Client: The target is preprotein translocase subunit SecA from Bacteroidota.

Target sequence: MLENSCYCCSGKAFEICCQPFLRGNRTPLIPEELMRSRYTAYVLANVDYLLETTLPSKRELYSRREIERWAKNSHWQKLEIIETEENIVMFKAYYRDKKLRPFVHYERSVFEQQEGKWYYADGTIIE

Starting minibinder: MIYHIIFILRDDPEARGTYLLLQRLVWGGADEEEIFRIFKAAVRRYVEEDELDDDDIRKLLKRFIAYLRARQ

In silico complex, binder last:
Amino acid sequence: MLENSCYCCSGKAFEICCQPFLRGNRTPLIPEELMRSRYTAYVLANVDYLLETTLPSKRELYSRREIERWAKNSHWQKLEIIETEENIVMFKAYYRDKKLRPFVHYERSVFEQQEGKWYYADGTIIE
Amino acid sequence: MIYHIIFILRDDPEARGTYLLLQRLVWGGADEEEIFRIFKAAVRRYVEEDELDDDDIRKLLKRFIAYLRARQ
């Protein structure tokens, strides 16, 4: 068992999985890497990373306060990648709220590349 | 982006009546300010003004409307 297993549930150590992306030492090369690092950013309440990796033209649609509040008030349990295809990632994020009620966020996320970097562009909640 | 407040409004029994009202108003093309007033009141049952202000709630509403329209 890896002592510092990455929050994104990849099975890799944090230091060689999401941490380099969060520190800016590496840039995600595929949408799945970006999705995993964004999930880890929610676990760590790294709002700057979430906004920086959102498509620039869409950042104004999001409230920093809302993102921070939700990230900090949620007990993040698990990320499960369901399917990946080109610029699409389908995933389930398992979490509990402050009352410990369980939730499953099932999303089909669309990613876009601009100037060689992947960005989160849009998401549709499934079910 | 994850939509926790939508799940609360949809799934909490105390909010369900309001959720269904908002769905009907959005699908029926009601006035946006009327939708906002009702949505804000629903959100305020869970979130104080110093946590999320009106501008924050309007951003939430845009995403909530998009969520509802995807299910029309």

Consultant: All structures and outcomes here are computed, not measured.

Client: Binder I8, in helix 1, rests against target F103. Tell me whether I8->V leaves binding better or worse than at the start.

Consultant: Better, by prediction, so this becomes the incumbent. Valine only grazes target R101 and F103, while binder M1 gains a backbone hydrogen bond to target H105. The smaller side chain may let the helix settle.

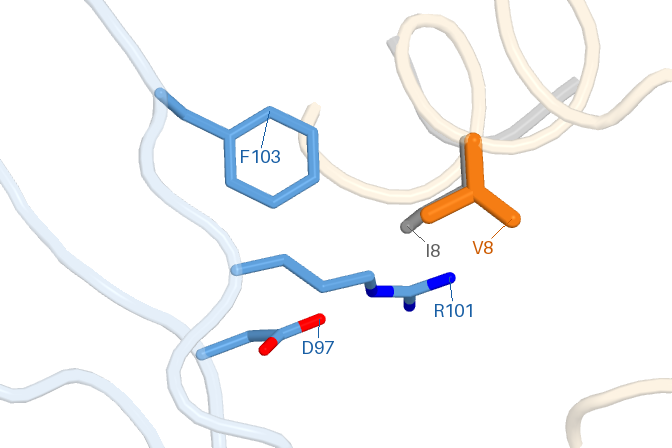
I8->V beside target D97, R101 and F103, with the old side chain gray, the new one orange and target residues blue. These views use one predicted model apiece and draw its polar contacts as dashes; the text counts only contacts that most of the models share.

Client: Binder Y67, in helix 4, contacts target I125 and hydrogen-bonds to E127. After Y67->L, is binding more or less avid?

Consultant: Far less avid, the prediction suggests, and no reliable pose emerges. Losing the ring and hydroxyl may loosen the hold on the target's C-terminus.

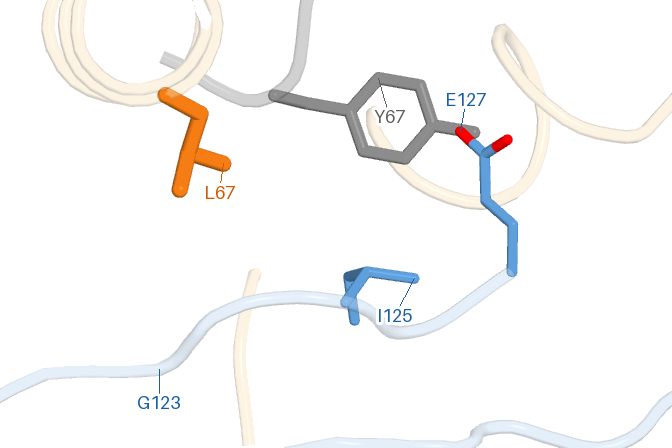
Y67->L with target G123, I125 and E127.

Client: In helix 1, binder Y3 touches target I125, F7 touches target F103, H105 and I125, and R10 pairs with target E127. In helix 4, L60 brushes target E66. How would binding shift with Y3->L + F7->H + R10->L + L60->R?

Consultant: It would be expected to weaken. The binder repositions: L3 meets target Y62, H7 target W70 and H105, and L10 target I125, while R60 forms a salt bridge with target E66. Disturbed aromatic packing could be responsible, but no mutation is isolated.

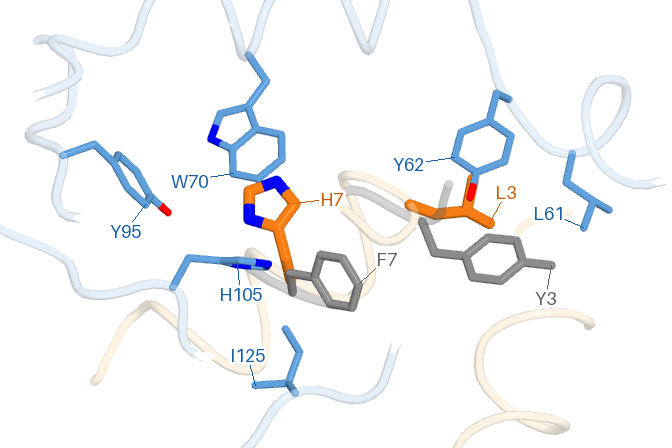
F7->H and Y3->L, the old binder overlaid on the new pose, with target Y62, W70, H105 and I125.

Client: Binder I2 contacts target W70, R10 pairs with target E127, loop residue E51 pairs with target R69, and K59 lies along target L61 to S63. For the I2->L + R10->L + E51->D + K59->D variant, which way does binding move?

Consultant: Sharply downward in the model, with no dependable pose. Reversing the charge at binder position 59, near target E60, is one possible cause among several.

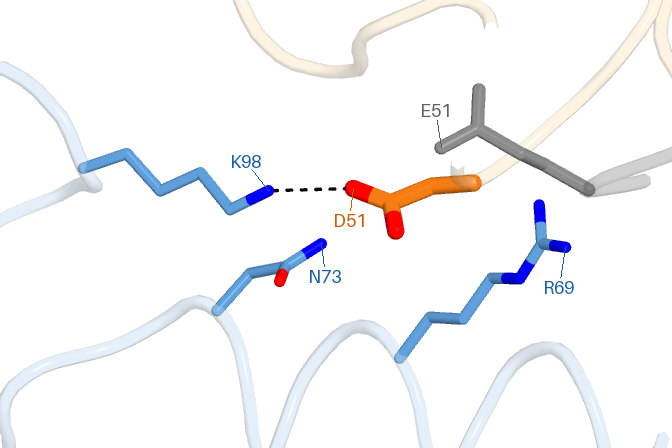
E51->D with target R69, N73 and K98.

Client: Binder loop residue L52 leans on target R65 and E66. Does L52->S bind better or worse than the incumbent?

Consultant: Worse, as modelled. Serine hydrogen-bonds to target E66 and R69, but the pose moves, bringing binder E49 near the like-charged target E66. The new polar contacts apparently do not repay the lost packing.

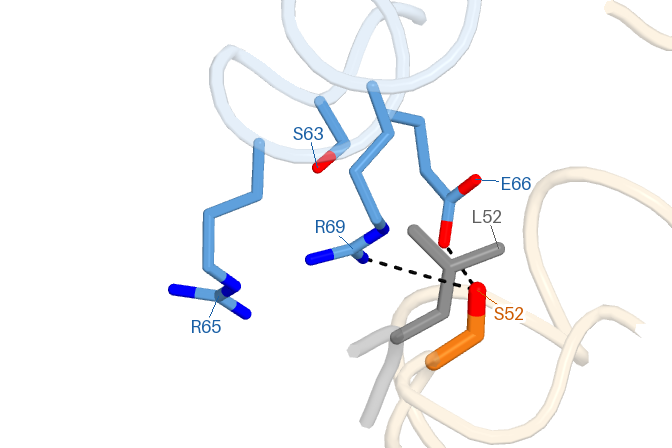
L52->S with target S63, R65, E66 and R69.

Client: Binder R10 and R71 pair with target E127. In helix 4, K59 and R63 hydrogen-bond to the target backbone at Y62 and L61 respectively, and R63 also pairs with target E66. After R10->N + K59->E + R63->L + R71->N, is binding more or less avid?

Consultant: Much less avid, by prediction, and the binder cannot be placed reliably. Together these mutations strip positive charge facing acidic target residues, a plausible cause.

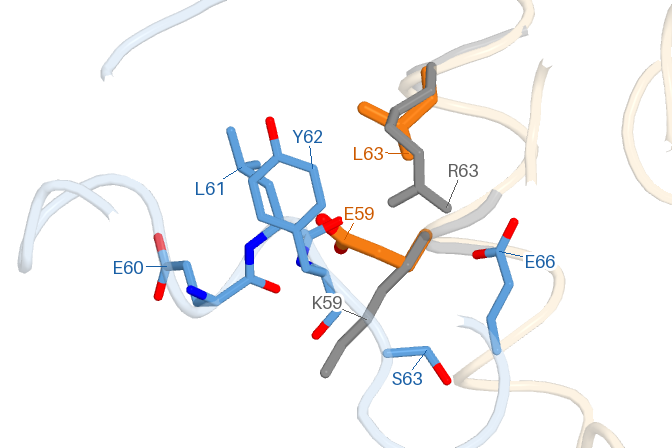
K59->E and R63->L, overlaid on the earlier pose, with target E60, L61, Y62, S63 and E66.

Client: Binder L60 brushes target E66, while R71, ending helix 4, engages target E127 and the I125 backbone. How would binding shift with L60->F + R71->F?

Consultant: It is predicted to weaken greatly, leaving no trustworthy pose. Bulky nonpolar rings may suit these acidic neighbours poorly, though either mutation could dominate.

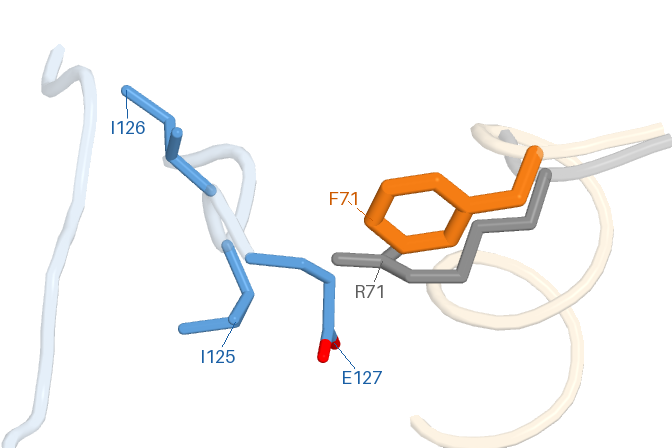
R71->F, overlaid on the earlier pose, with target I125, I126 and E127.

Client: Binder I2 contacts target W70, and V8 grazes target R101 and F103. Binder Y46, in helix 3, skims target R69, the partner of binder E51. For I2->V + V8->A + Y46->R + E51->D, indicate the direction of any change.

Consultant: Downward: computed binding deteriorates, and the placement is uncertain. Shortened side chains may lose their reach, or the new arginine may repel target R69.

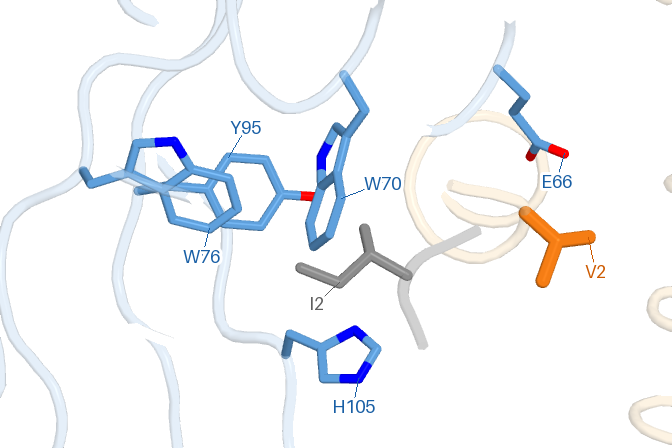
I2->V, overlaid on the earlier pose, with target E66, W70, W76, Y95 and H105.

Client: Binder D56, in helix 4, hydrogen-bonds to target S63 and forms a salt bridge with R65. Tell me whether D56->H leaves binding better or worse.

Consultant: Far worse in the prediction, with no credible pose. A compact carboxylate can serve both partners, which a larger, mostly neutral histidine probably cannot.

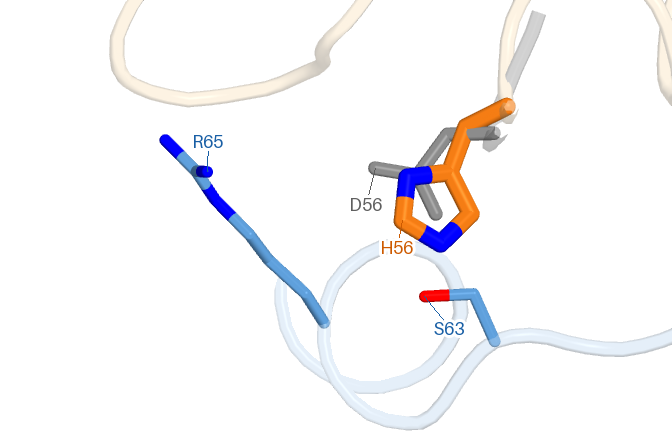
D56->H with target S63 and R65.

Client: Binder D50, in helix 3, has no lasting target contact, and E51 pairs with target R69. After D50->Y + E51->W, is binding more or less avid?

Consultant: More avid, the model suggests, so both join V8 in the incumbent. Y50 stays uncommitted, W51 lies against target R69, and binder M1 moves onto target E66, R69 and W70. Aromatic packing against arginine may help, but the mutations' effects cannot be separated.

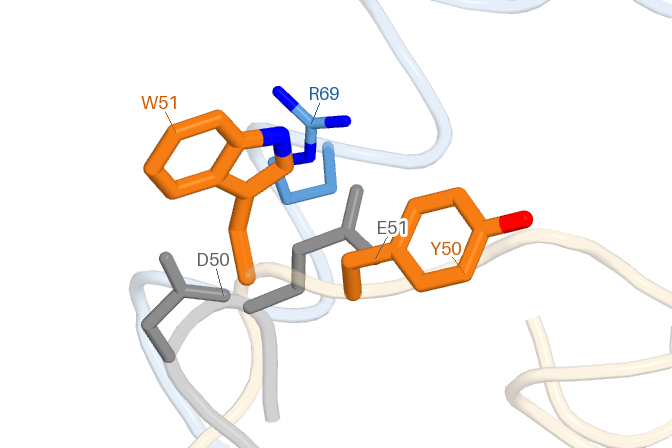
D50->Y + E51->W with target R69.

Client: Binder R10 pairs with target E127, Y46 and V47 skim target R101 and K98 respectively, and R63 holds target L61, Y62 and E66. How would binding shift with R10->A + Y46->F + V47->D + R63->H?

Consultant: It would be expected to weaken. In an altered pose, A10 grazes target I125, F46 and D47 meet target R69, and H63 keeps only target Y62. The lost salt bridges are likely contributors.

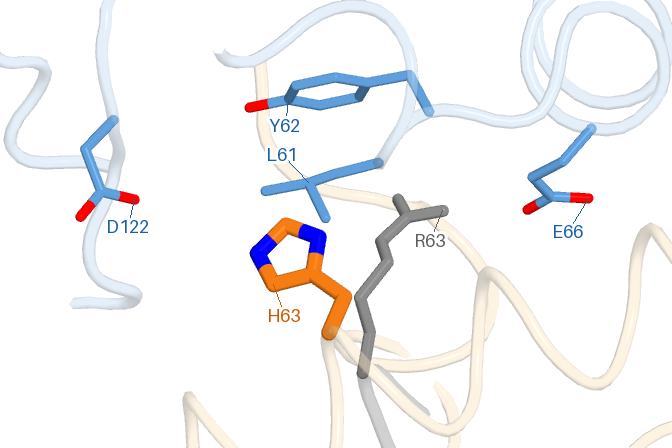
R63->H with target L61, Y62, E66 and D122.

Client: Binder E48, in helix 3, makes a backbone hydrogen bond to target K98 and a salt bridge with K99. For the E48->K variant, which way does binding go?

Consultant: Steeply downward, as computed, with no convincing pose. A lysine facing the target's lysines probably turns attraction into repulsion.

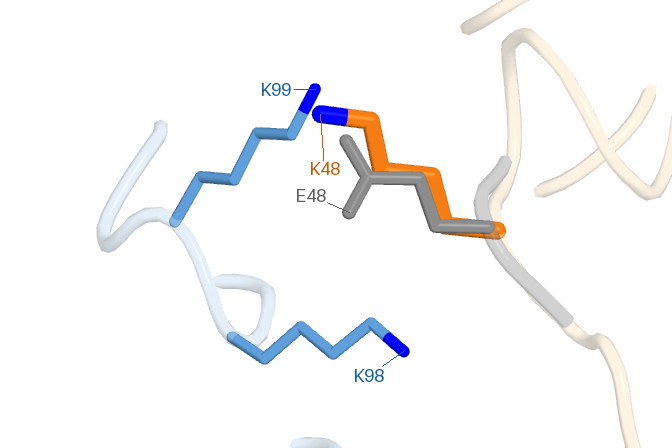
E48->K, overlaid on the earlier pose, with target K98 and K99.

Client: Binder I2 now brushes target E66, V8 contacts target F103, loop residue D12 has no steady partner, and R63 holds target L61, Y62 and E66. Is I2->T + V8->T + D12->T + R63->P better or worse than the incumbent?

Consultant: Predicted binding is far worse, and the pose is unresolved. Proline removes arginine's contacts and may distort helix 4, although the threonines could also matter.

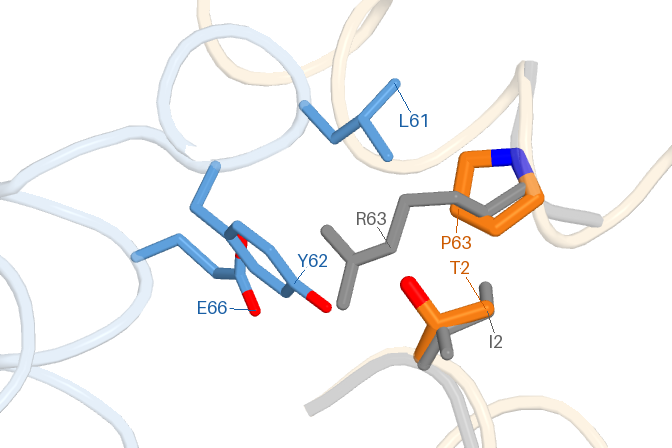
R63->P and I2->T, overlaid on the earlier pose, with target L61, Y62 and E66.

Client: The binder's N-terminal M1 nestles against target E66, R69 and W70. After M1->I, is binding more or less avid?

Consultant: Much less avid, by prediction. Isoleucine retains target E66 and W70 but loses R69. Its branching may fit less well than flexible methionine, though the contacts hardly explain so large a drop.

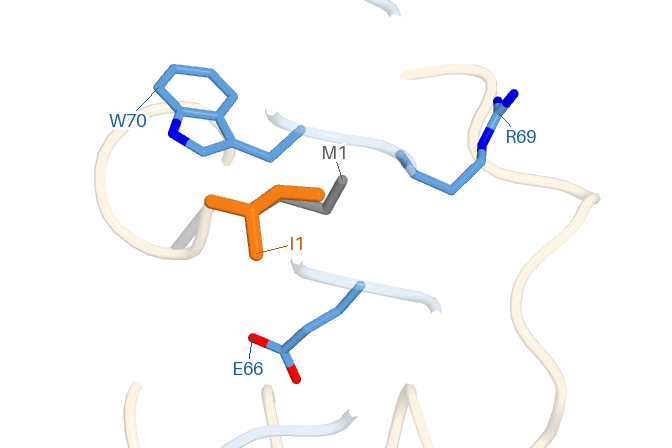
M1->I with target E66, R69 and W70.

Client: Binder E48 engages target K98 and K99, and R63 engages target L61, Y62 and E66. How would binding shift with E48->Y + R63->V?

Consultant: It would be expected to weaken severely, and no firm pose appears. Both mutations remove complementary charges, and valine is also a poor helix former, so either could contribute.

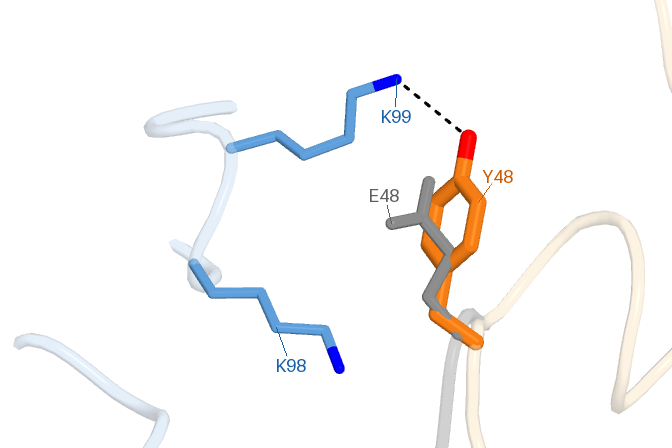
E48->Y with target K98 and K99.

Client: With binder E48 and R63 making those same contacts, W51 rests on target R69 and loop residue D53 pairs with target R65. For E48->Y + W51->F + D53->Y + R63->L, indicate the direction of any change.

Consultant: Strongly downward in the model, without a reliable placement. Trading charged side chains for uncharged, greasier ones probably sacrifices too much electrostatic pairing.

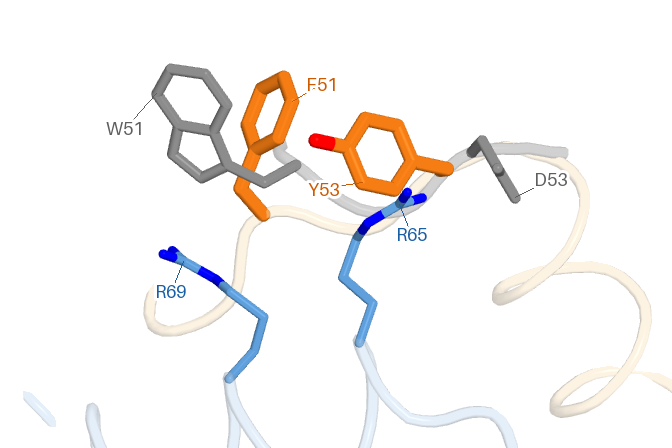
D53->Y and W51->F, overlaid on the earlier pose, with target R65 and R69.

Client: Binder F7, in helix 1, sits on target strand residues F103 and I125. Tell me whether F7->Y leaves binding better or worse.

Consultant: Better, as predicted, and Y7 enters the incumbent. It keeps those contacts and adds packing and a hydrogen bond with target H105. Binder Y3 also bonds to the target G123 backbone, and I6 reaches target I125. The hydroxyl seems to add a polar anchor while preserving the ring's fit.

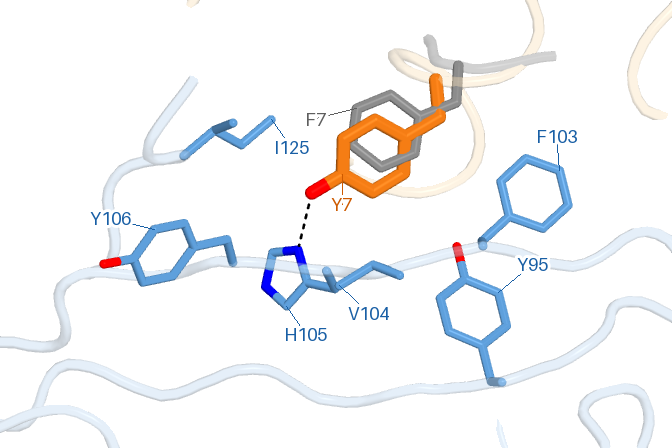
F7->Y with target Y95, F103, H105 and I125.

Client: Binder D12 now forms a salt bridge with target R101. After D12->E, is binding more or less avid?

Consultant: Apparently neither; modelled binding is about equal, so the incumbent stays. Glutamate keeps that bridge, suggesting either acid serves. Elsewhere, binder E48 loses target K98 and K99, and binder R45 nears the like-charged target K99 and R101.

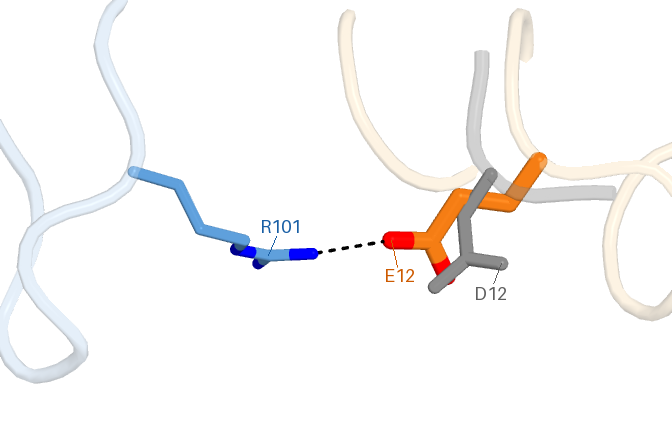
D12->E with target R101.

Client: Binder D12 pairs with target R101, I38 in helix 3 has no stable target contact, W51 rests on target R69, and R71 pairs with target E127. How would binding shift with D12->E + I38->V + W51->E + R71->S?

Consultant: It is predicted to strengthen, and all four are kept. E12 retains target R101, E51 restores a salt bridge with target R69, and V38 and S71 make no lasting target contact. Binder Y50 gains target R69 and N73, while E48 releases target K98 and K99. The fuller grip around R69 may explain the gain, but no single mutation can be credited.

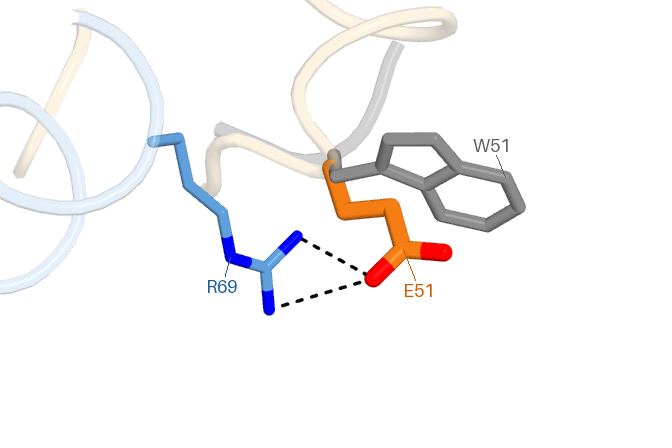
W51->E with target R69.

Client: Which design is best overall?

Consultant: That variant, with a confidently modelled interface and far better predicted binding than the start. It carries F7->Y + I8->V + D12->E + I38->V + D50->Y + R71->S, with position 51 back to glutamate.

Final sequence: MIYHIIYVLRDEPEARGTYLLLQRLVWGGADEEEIFRVFKAAVRRYVEEYELDDDDIRKLLKRFIAYLRASQ

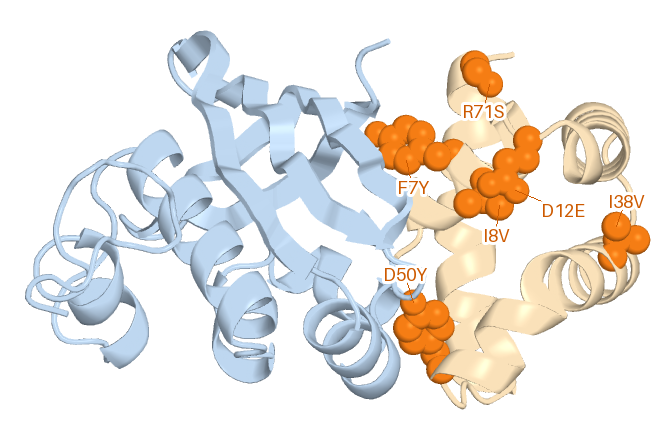
The final complex, target pale blue and binder pale orange, with side chains that differ from the start as orange spheres.

Client: What does this target want from a binder?

Consultant: The predictions favor rings that also hydrogen-bond along helix 1: binder Y3, H4 and Y7 against target Y95, F103, H105 and I125. Nearby, they prefer a compact valine at binder position 8 and a flexible methionine at position 1, against target E66 and W70.

Around that patch, they favor matched charges. Acidic binder D53 and D56 face target R65, E12 faces target R101, and E51 joins aromatic Y50 at target R69, although tryptophan is also accommodated at position 51. Basic binder R10 and R63 meet target E127 and E66 respectively, and K59 holds the target Y62 backbone, though support for these three comes only from combined mutations.

They disfavor isoleucine at binder position 1, lysine at 48, serine at 52, histidine at 56 and leucine at 67, as well as removing several charged partners together. Still, some salt bridges look dispensable: the best predicted design does without those of binder E48 and R71.